Q: What is the target, and where does the binder sit?

A: It is the bacterial enzyme 2-amino-4-hydroxy-6-hydroxymethyldihydropteridine pyrophosphokinase. The site is a helix and its neighbouring loops and strands. The structures and binding effects described here may be plausible, but all are computed rather than measured.

Q: The target sequence is: MPQRVLISIGSNLTRRIRRCKDAIEKLGEEEGIEVVRCSSFYETSPWGRKGQPDFINAAAQLETELAPFELLGVLKNIEVELGREEGERWGPRVIDLDIILWEDKIIDNRELKIPHPQMHRRKFVLIPLCEIAPEWVHPVMGKTVKELLKECDDTEEVRKVSGHDT

The starting minibinder, 65 residues long, is: MLTEEEIEEYRRIFREIAEALLEYLSEAFDGSEEDSELFEYLLLFLAKYRRAFRRLRRRARRRRR

This is the structural model for those sequences.
């Protein structure tokens, strides 16, 4: 039976929306994964860090029959492929894909933590998630994504990108 | 040549073994940078083999037609 998973997508300023769209497309091409919905794109400015490029963030809901480490491997592979396609053989990753929530699962091992341990403290995660899954309950904190966003004291500026150009 | 059913059975068995192995290793490793790098290589290896099984299954399906 396919399971519902929420992921977070992030990319820096260079071709950032295109990279996020490419990641979503690659996810939809994977056997055993269906992309059910995606959030709008949001631009974020890292709080307190001057000279850092702004990020584009989004969220997606997947349905999948993959096991958790299988999905993690797919996400890592997409991150590698997108970095290589931009001609950066040795550079840092240009896109981040994180598993945030997986039904009501709680996984806590060294290499994989679900729910994502920082999701409740990051508006750049919560705002896109709230757009597509506001009523999803965090299985440890017992609060919905909407409630977590209301309680979040993160001061970073997050704003929706108009959907035409970048 | 393996049939589509045999390929799918091997894929399922591989998936079960790989998940169990990764889970065991995630608990057995010390969390050193070397262990984390090895774990990531294994994850990438698993992702590539998923695609290999898909290709094999597609070939077997085409022969059945």
């Amino acid at each position: 039976m396919p399971q519902r998973v929420l992921i977070s997508i992030g990319s820096n300023l260079t071709r950032r929306i295109r990279r996020c769209k490419d990641a979503i497309e690659k996810l939809g091409e994977e056997e055993g994964i269906e992309v059910v919905r995606c959030s709008s794109f949001y631009e974020t400015s890292p709080w307190g860090r001057k000279g850092q490029p702004d990020f584009i963030n989004a969220a997606a809901q997947l349905e999948t029959e993959l096991a958790p480490f299988e999905l993690l491997g797919v996400l890592k592979n997409i991150e590698v492929e997108l970095g290589r396609e931009e001609g950066e053989r040795w550079g840092p990753r240009v896109i981040d894909l994180d598993i945030i929530l997986w039904e009501d699962k709680i996984i806590d091992n060294r290499e994989l933590k679900i729910p994502h341990p920082q999701m409740h403290r990051r508006k750049f995660v919560l705002i896109p998630l709230c757009e597509i899954a506001p009523e999803w309950v965090h299985p440890v904190m017992g609060k919905t994504v909407k409630e977590l966003l209301k309680e979040c004291d993160d001061t970073e500026e997050v704003r929706k990108v108009s959907g035409h150009d970048t | 040549m393996l049939t589509e059913e045999e390929i799918e059975e091997y894929r399922r068995i591989f998936r079960e073994i790989a998940e169990a192995l990764l889970e065991y290793l995630s608990e057995a490793f010390d969390g050193s940078e070397e262990d984390s790098e090895l774990f990531e290589y294994l994850l990438l290896f698993l992702a590539k083999y998923r695609r290999a099984f898909r290709r094999l299954r597609r070939r077997a399906r085409r022969r059945r037609r």

How do they meet?

A: The binder's two helices lie against the target helix running from P68 to around V80. They reach target residues N109 to E111 at one end, and the acidic E30 and E31 at the other.

Q: With F39M in the binder, is binding tightened or loosened?

A: Loosened, by the look of the prediction. F39, in the second helix, rests against target F69 and E111. Methionine keeps only E111, and although binder L43 gains target K76, that seems not to make up for losing the contact between aromatic rings. The starting design remains the baseline, the best so far.

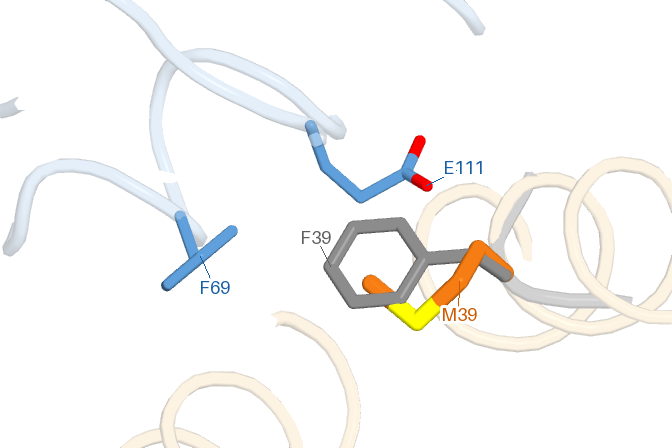
F39M beside target F69 and E111, with the old side chain gray, the new one orange and target residues blue. Here and below, any dashes link polar atoms that lie close in one sampled model; the text follows the consensus of the predictions, so the two can differ.

Q: Characterise the binding outcome of R15K.

A: Essentially unchanged binding is predicted. At this first-helix position, lysine keeps the salt bridge to target E70 but loses arginine's hydrogen bond to the target E65 backbone. The charge may matter more than that bond. R15 stays.

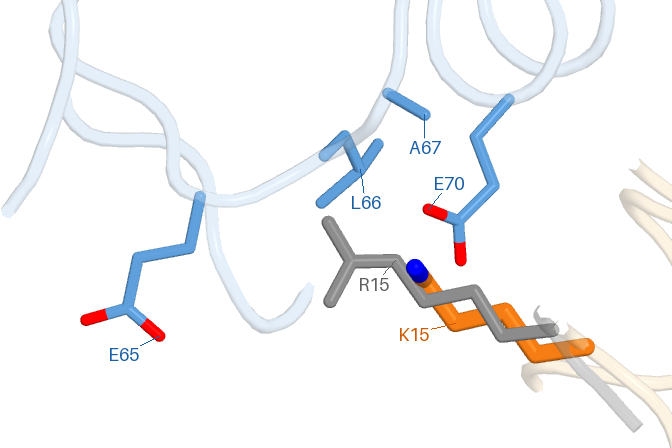
R15K with target E65, L66, A67 and E70.

Q: How would you characterise the impact of E27D and L46F together on the bound state?

A: It is stabilised in the prediction, and both changes enter the baseline. In the first helix, E27 only grazes target N109, whereas D27 hydrogen-bonds to it, and binder S26 gains bonds to the backbone of target R110 and E111. In the second helix, F46 loses leucine's contact with target E70. This round alone cannot divide the credit.

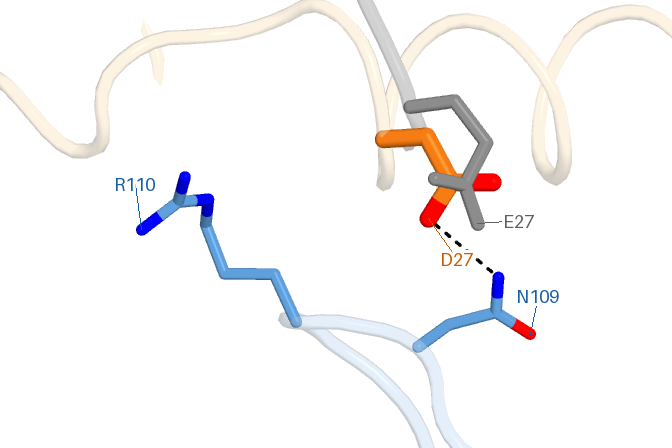
E27D with target N109 and R110.

Q: Hypothetically, would R57Y make this binder worse at binding or better?

A: Neither, as modelled, so R57 stays. Tyrosine gives up a salt bridge from the second helix to target E31, but binder R11 picks one up with the same glutamate, perhaps compensating.

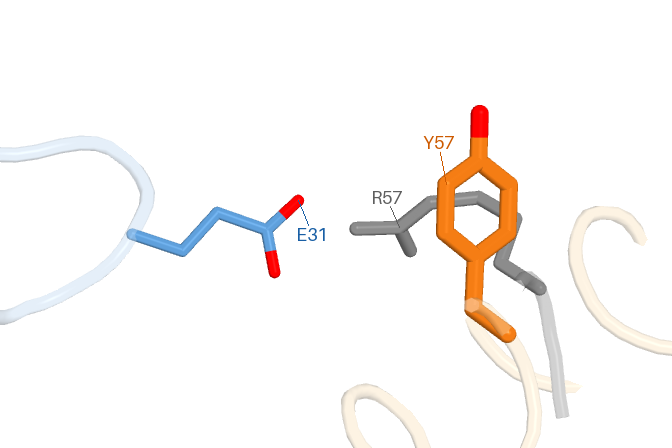
R57Y with target E31.

Q: With F39D, is binding tightened or loosened?

A: Greatly loosened, the prediction suggests, and F39 stays. The variant has no reliable placement, so its contacts cannot be read. Putting a small charged group where a ring meets target F69, next to the acidic E111, probably costs packing and adds repulsion.

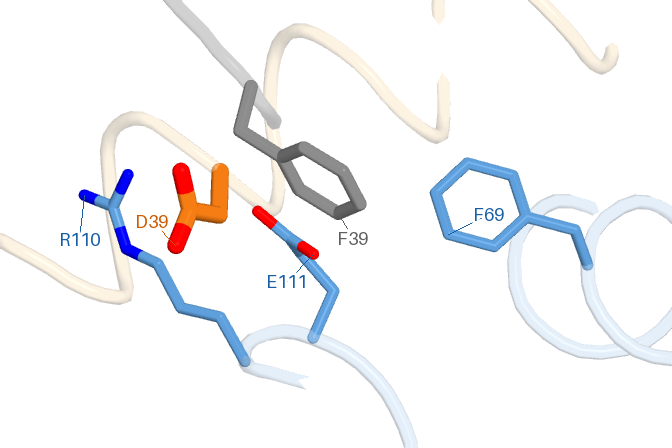
F39D with target F69, R110 and E111.

Q: Characterise the binding outcome of A47P.

A: Severely impaired binding is predicted, with no dependable bound arrangement. A47 sits within the second helix against target G73. Proline lacks the backbone hydrogen a helix needs and likely distorts this face of the binder. Alanine is kept.

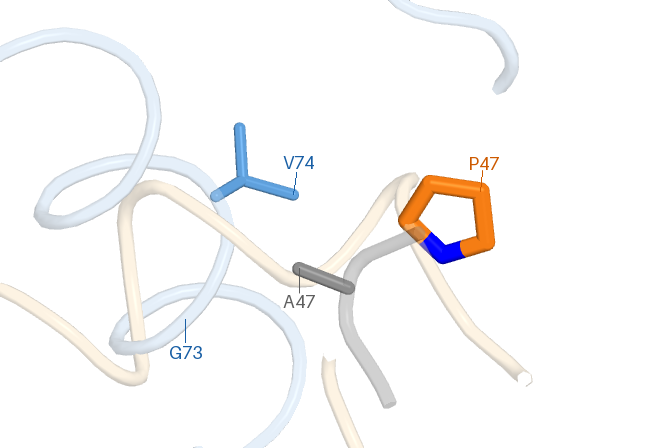
A47P laid onto the earlier design's pose, with target G73 and V74.

Q: What is the impact of F29L on the bound state?

A: The modelled bound state is about unaltered. This loop residue hydrogen-bonds to target R110 through its own backbone, which leucine does too, so the side chain appears to matter little. The baseline keeps F29.

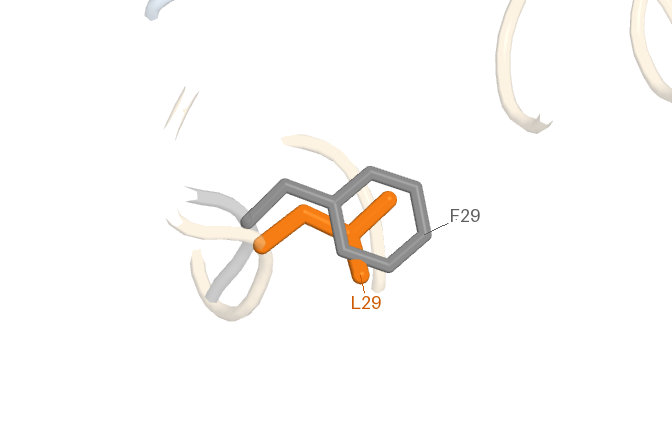
F29L, with no target residue near enough to be drawn.

Q: Would L22I make binding worse or better?

A: Worse, as computed, so L22 stays. Both side chains reach target F69 from the first helix, but with isoleucine, binder E19 loses its hydrogen bonds to the backbone of target F69 and E70 and sits near E70's like charge. Branching closer to the backbone may nudge the helix out of position.

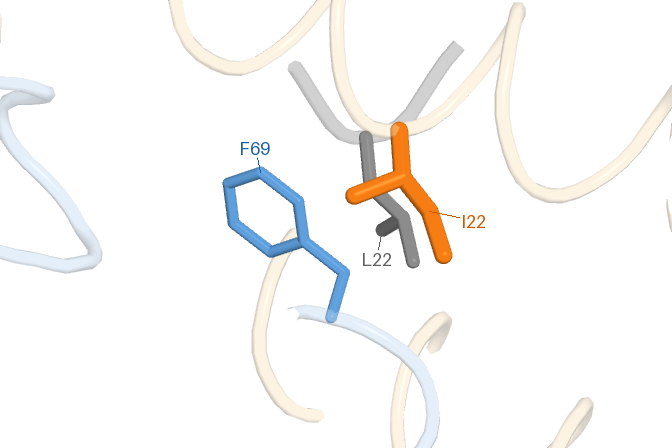
L22I with target F69.

Q: With E23A, is binding tightened or loosened?

A: Tightened, going by the prediction, and A23 joins the baseline. Alanine still touches target F69 from the first helix. Binder D27 now settles against target N109 and bonds to the R110 backbone, while binder R15 meets target A67. A small, helix-favouring residue plausibly fits beside the ring better than a charged one.

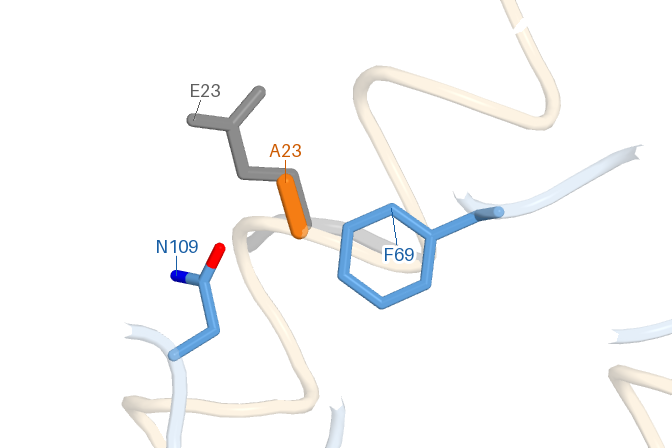
E23A with target F69 and N109.

Q: Characterise the binding outcome of R15D with R50A.

A: Heavily impaired binding is expected, no trustworthy pose emerges, and neither change is kept. In the baseline, both arginines pair with target E70. R50, on the second helix, also pairs with target E30 and lies against L66 and V74. Reversing one charge and removing the other probably spoils the match to this acidic surface, though their shares cannot be separated.

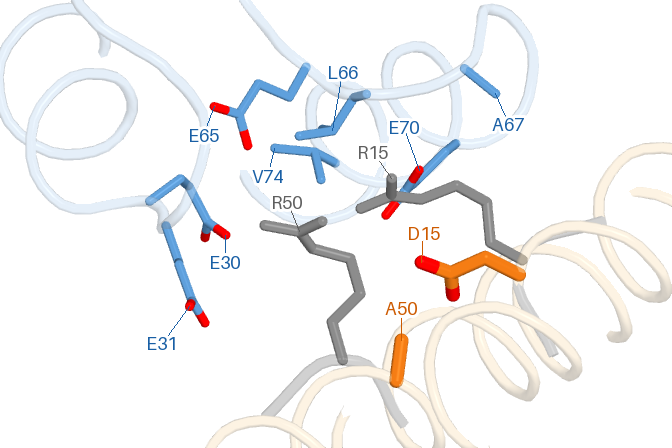
R15D and R50A laid onto the earlier design's pose, with target E30, E31, E65, L66, A67, E70 and V74.

Q: How does D27E affect the bound state?

A: It is predicted to be destabilised, so D27 stays. Glutamate keeps the hydrogen bond to target N109 but loses the packing there and the bond to the target R110 backbone. Since the charge is identical, length seems to be the issue. With F46 still present, this supports a contribution from aspartate in the earlier paired change.

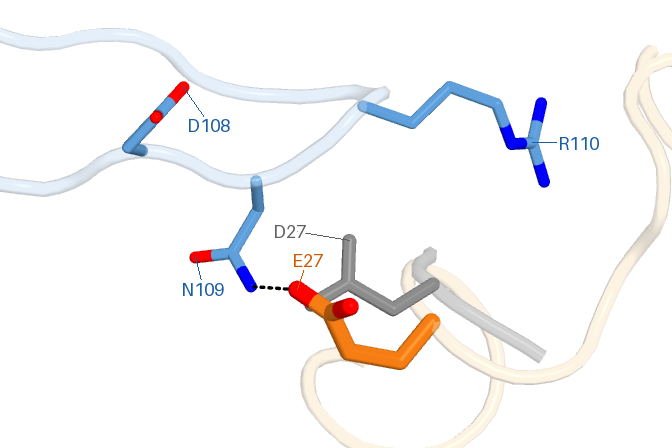
D27E with target D108, N109 and R110.

Q: Hypothetically, would E37L make binding worse or better?

A: Neither better nor worse, in the prediction. Neither side chain makes lasting contact with the target from this second-helix position, so the extra hydrophobic surface apparently goes unused. E37 remains.

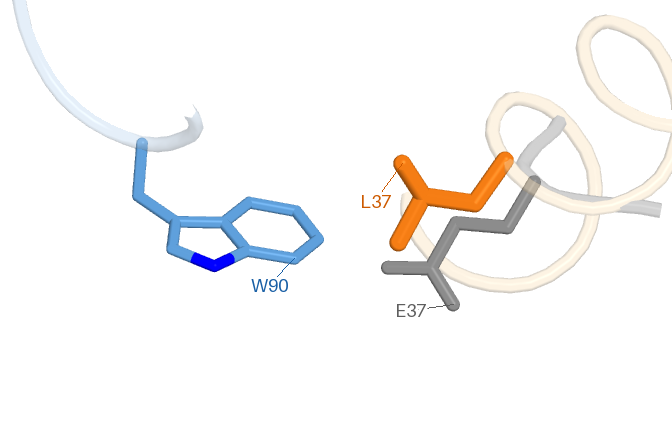
E37L with target W90.

Q: With L22Y, is binding tightened or loosened?

A: Loosened a great deal, as modelled, and leucine is retained. Tyrosine still meets target F69, but binder E19 loses its contact with target P68 and its bond to the F69 backbone, and binder R15 leaves target A67. The bulkier ring may prop the first helix away.

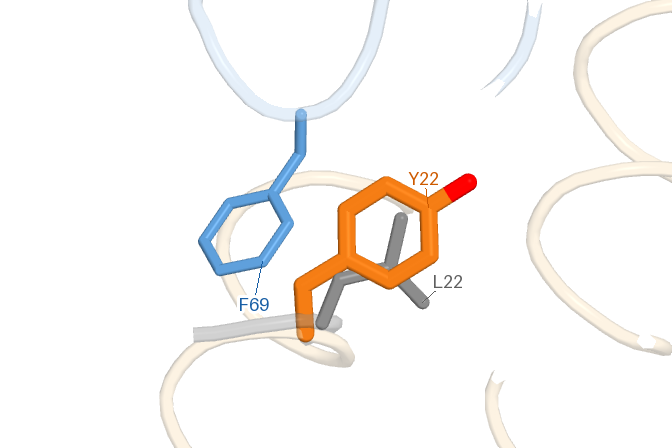
L22Y with target F69.

Q: Characterise the binding outcome of D30G.

A: Improved binding is predicted, and G30 enters the baseline. This loop position only brushes target R110, before and after. Elsewhere, the backbone of binder A23 gains a hydrogen bond to target N109, while binder R50 loses packing against target E70. Glycine may let the loop turn more easily, but its own contacts do not explain the gain.

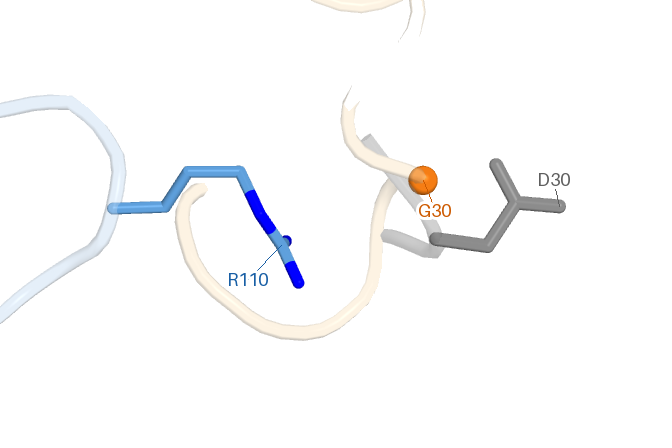
D30G with target R110.

Q: How would you characterise the impact of S26D on the bound state?

A: It is strongly destabilised in the prediction, so serine stays. From the first helix, both residues touch target F69 and bond to the backbone of target R110 and E111. With aspartate, however, binder R15, E19 and A23 lose their packing against target A67, P68 and F69, respectively. The spot may be too tight for a larger, charged group.

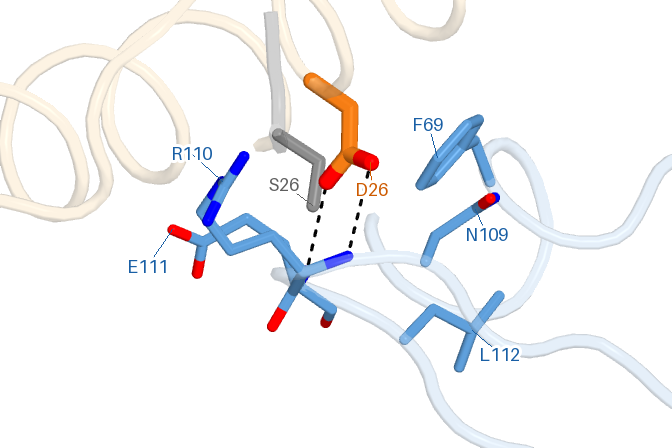
S26D with target F69, N109, R110, E111 and L112.

Q: With G30 now in place, would D27E make binding worse or better?

A: Far worse, as computed, and D27 stays. Glutamate keeps a hydrogen bond to target N109 but loses the packing there and the bonds to target R110. Binder A23 and S26 also lose hydrogen bonds to this stretch, suggesting that the extra length disturbs a whole network.

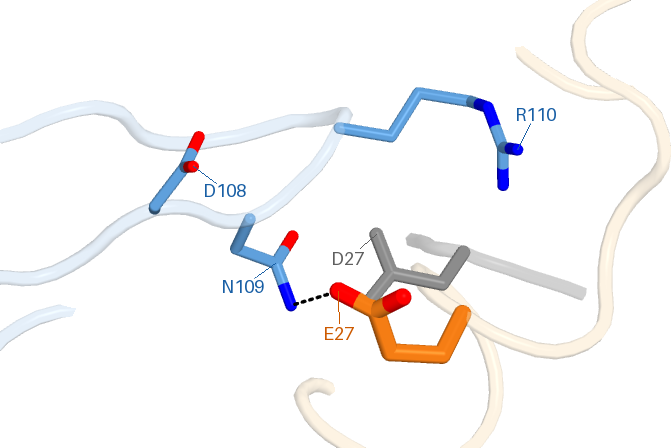
D27E with target D108, N109 and R110.

Q: Which design is best overall?

A: The one carrying E23A, E27D, D30G and L46F. It is predicted to bind far better than the start, with a confidently modelled interface. Its sequence is: MLTEEEIEEYRRIFREIAEALLAYLSDAFGGSEEDSELFEYLLLFFAKYRRAFRRLRRRARRRRR

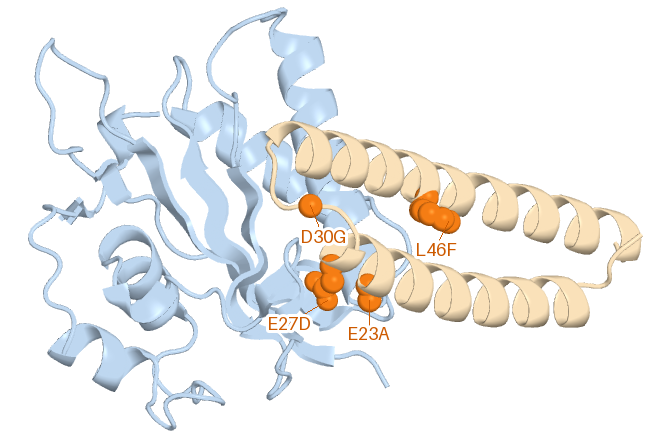
The whole final complex, with the target pale blue, the binder pale orange and side chains that differ from the start as orange spheres.

Q: What does this target want from a binder?

A: The predictions favour a close fit around target F69, made by an aromatic ring at binder position 39, leucine at 22 and a small alanine at 23. Along target N109 to E111, they favour short hydrogen-bonding side chains, serine at binder 26 and aspartate at 27, with glycine at 30 in the adjoining loop. They also favour keeping positive charge at binder 15 and 50, facing target E70 and E30, though its loss is examined only jointly. Binder E19, L43 and L44 contact the target helix but are never varied, and F46 has no demonstrated benefit of its own.

The changes to avoid, by these predictions, are losing the ring at binder 39, putting isoleucine or tyrosine at 22, aspartate at 26, glutamate at 27 or proline at 47, and stripping the positive charge from 15 and 50 together.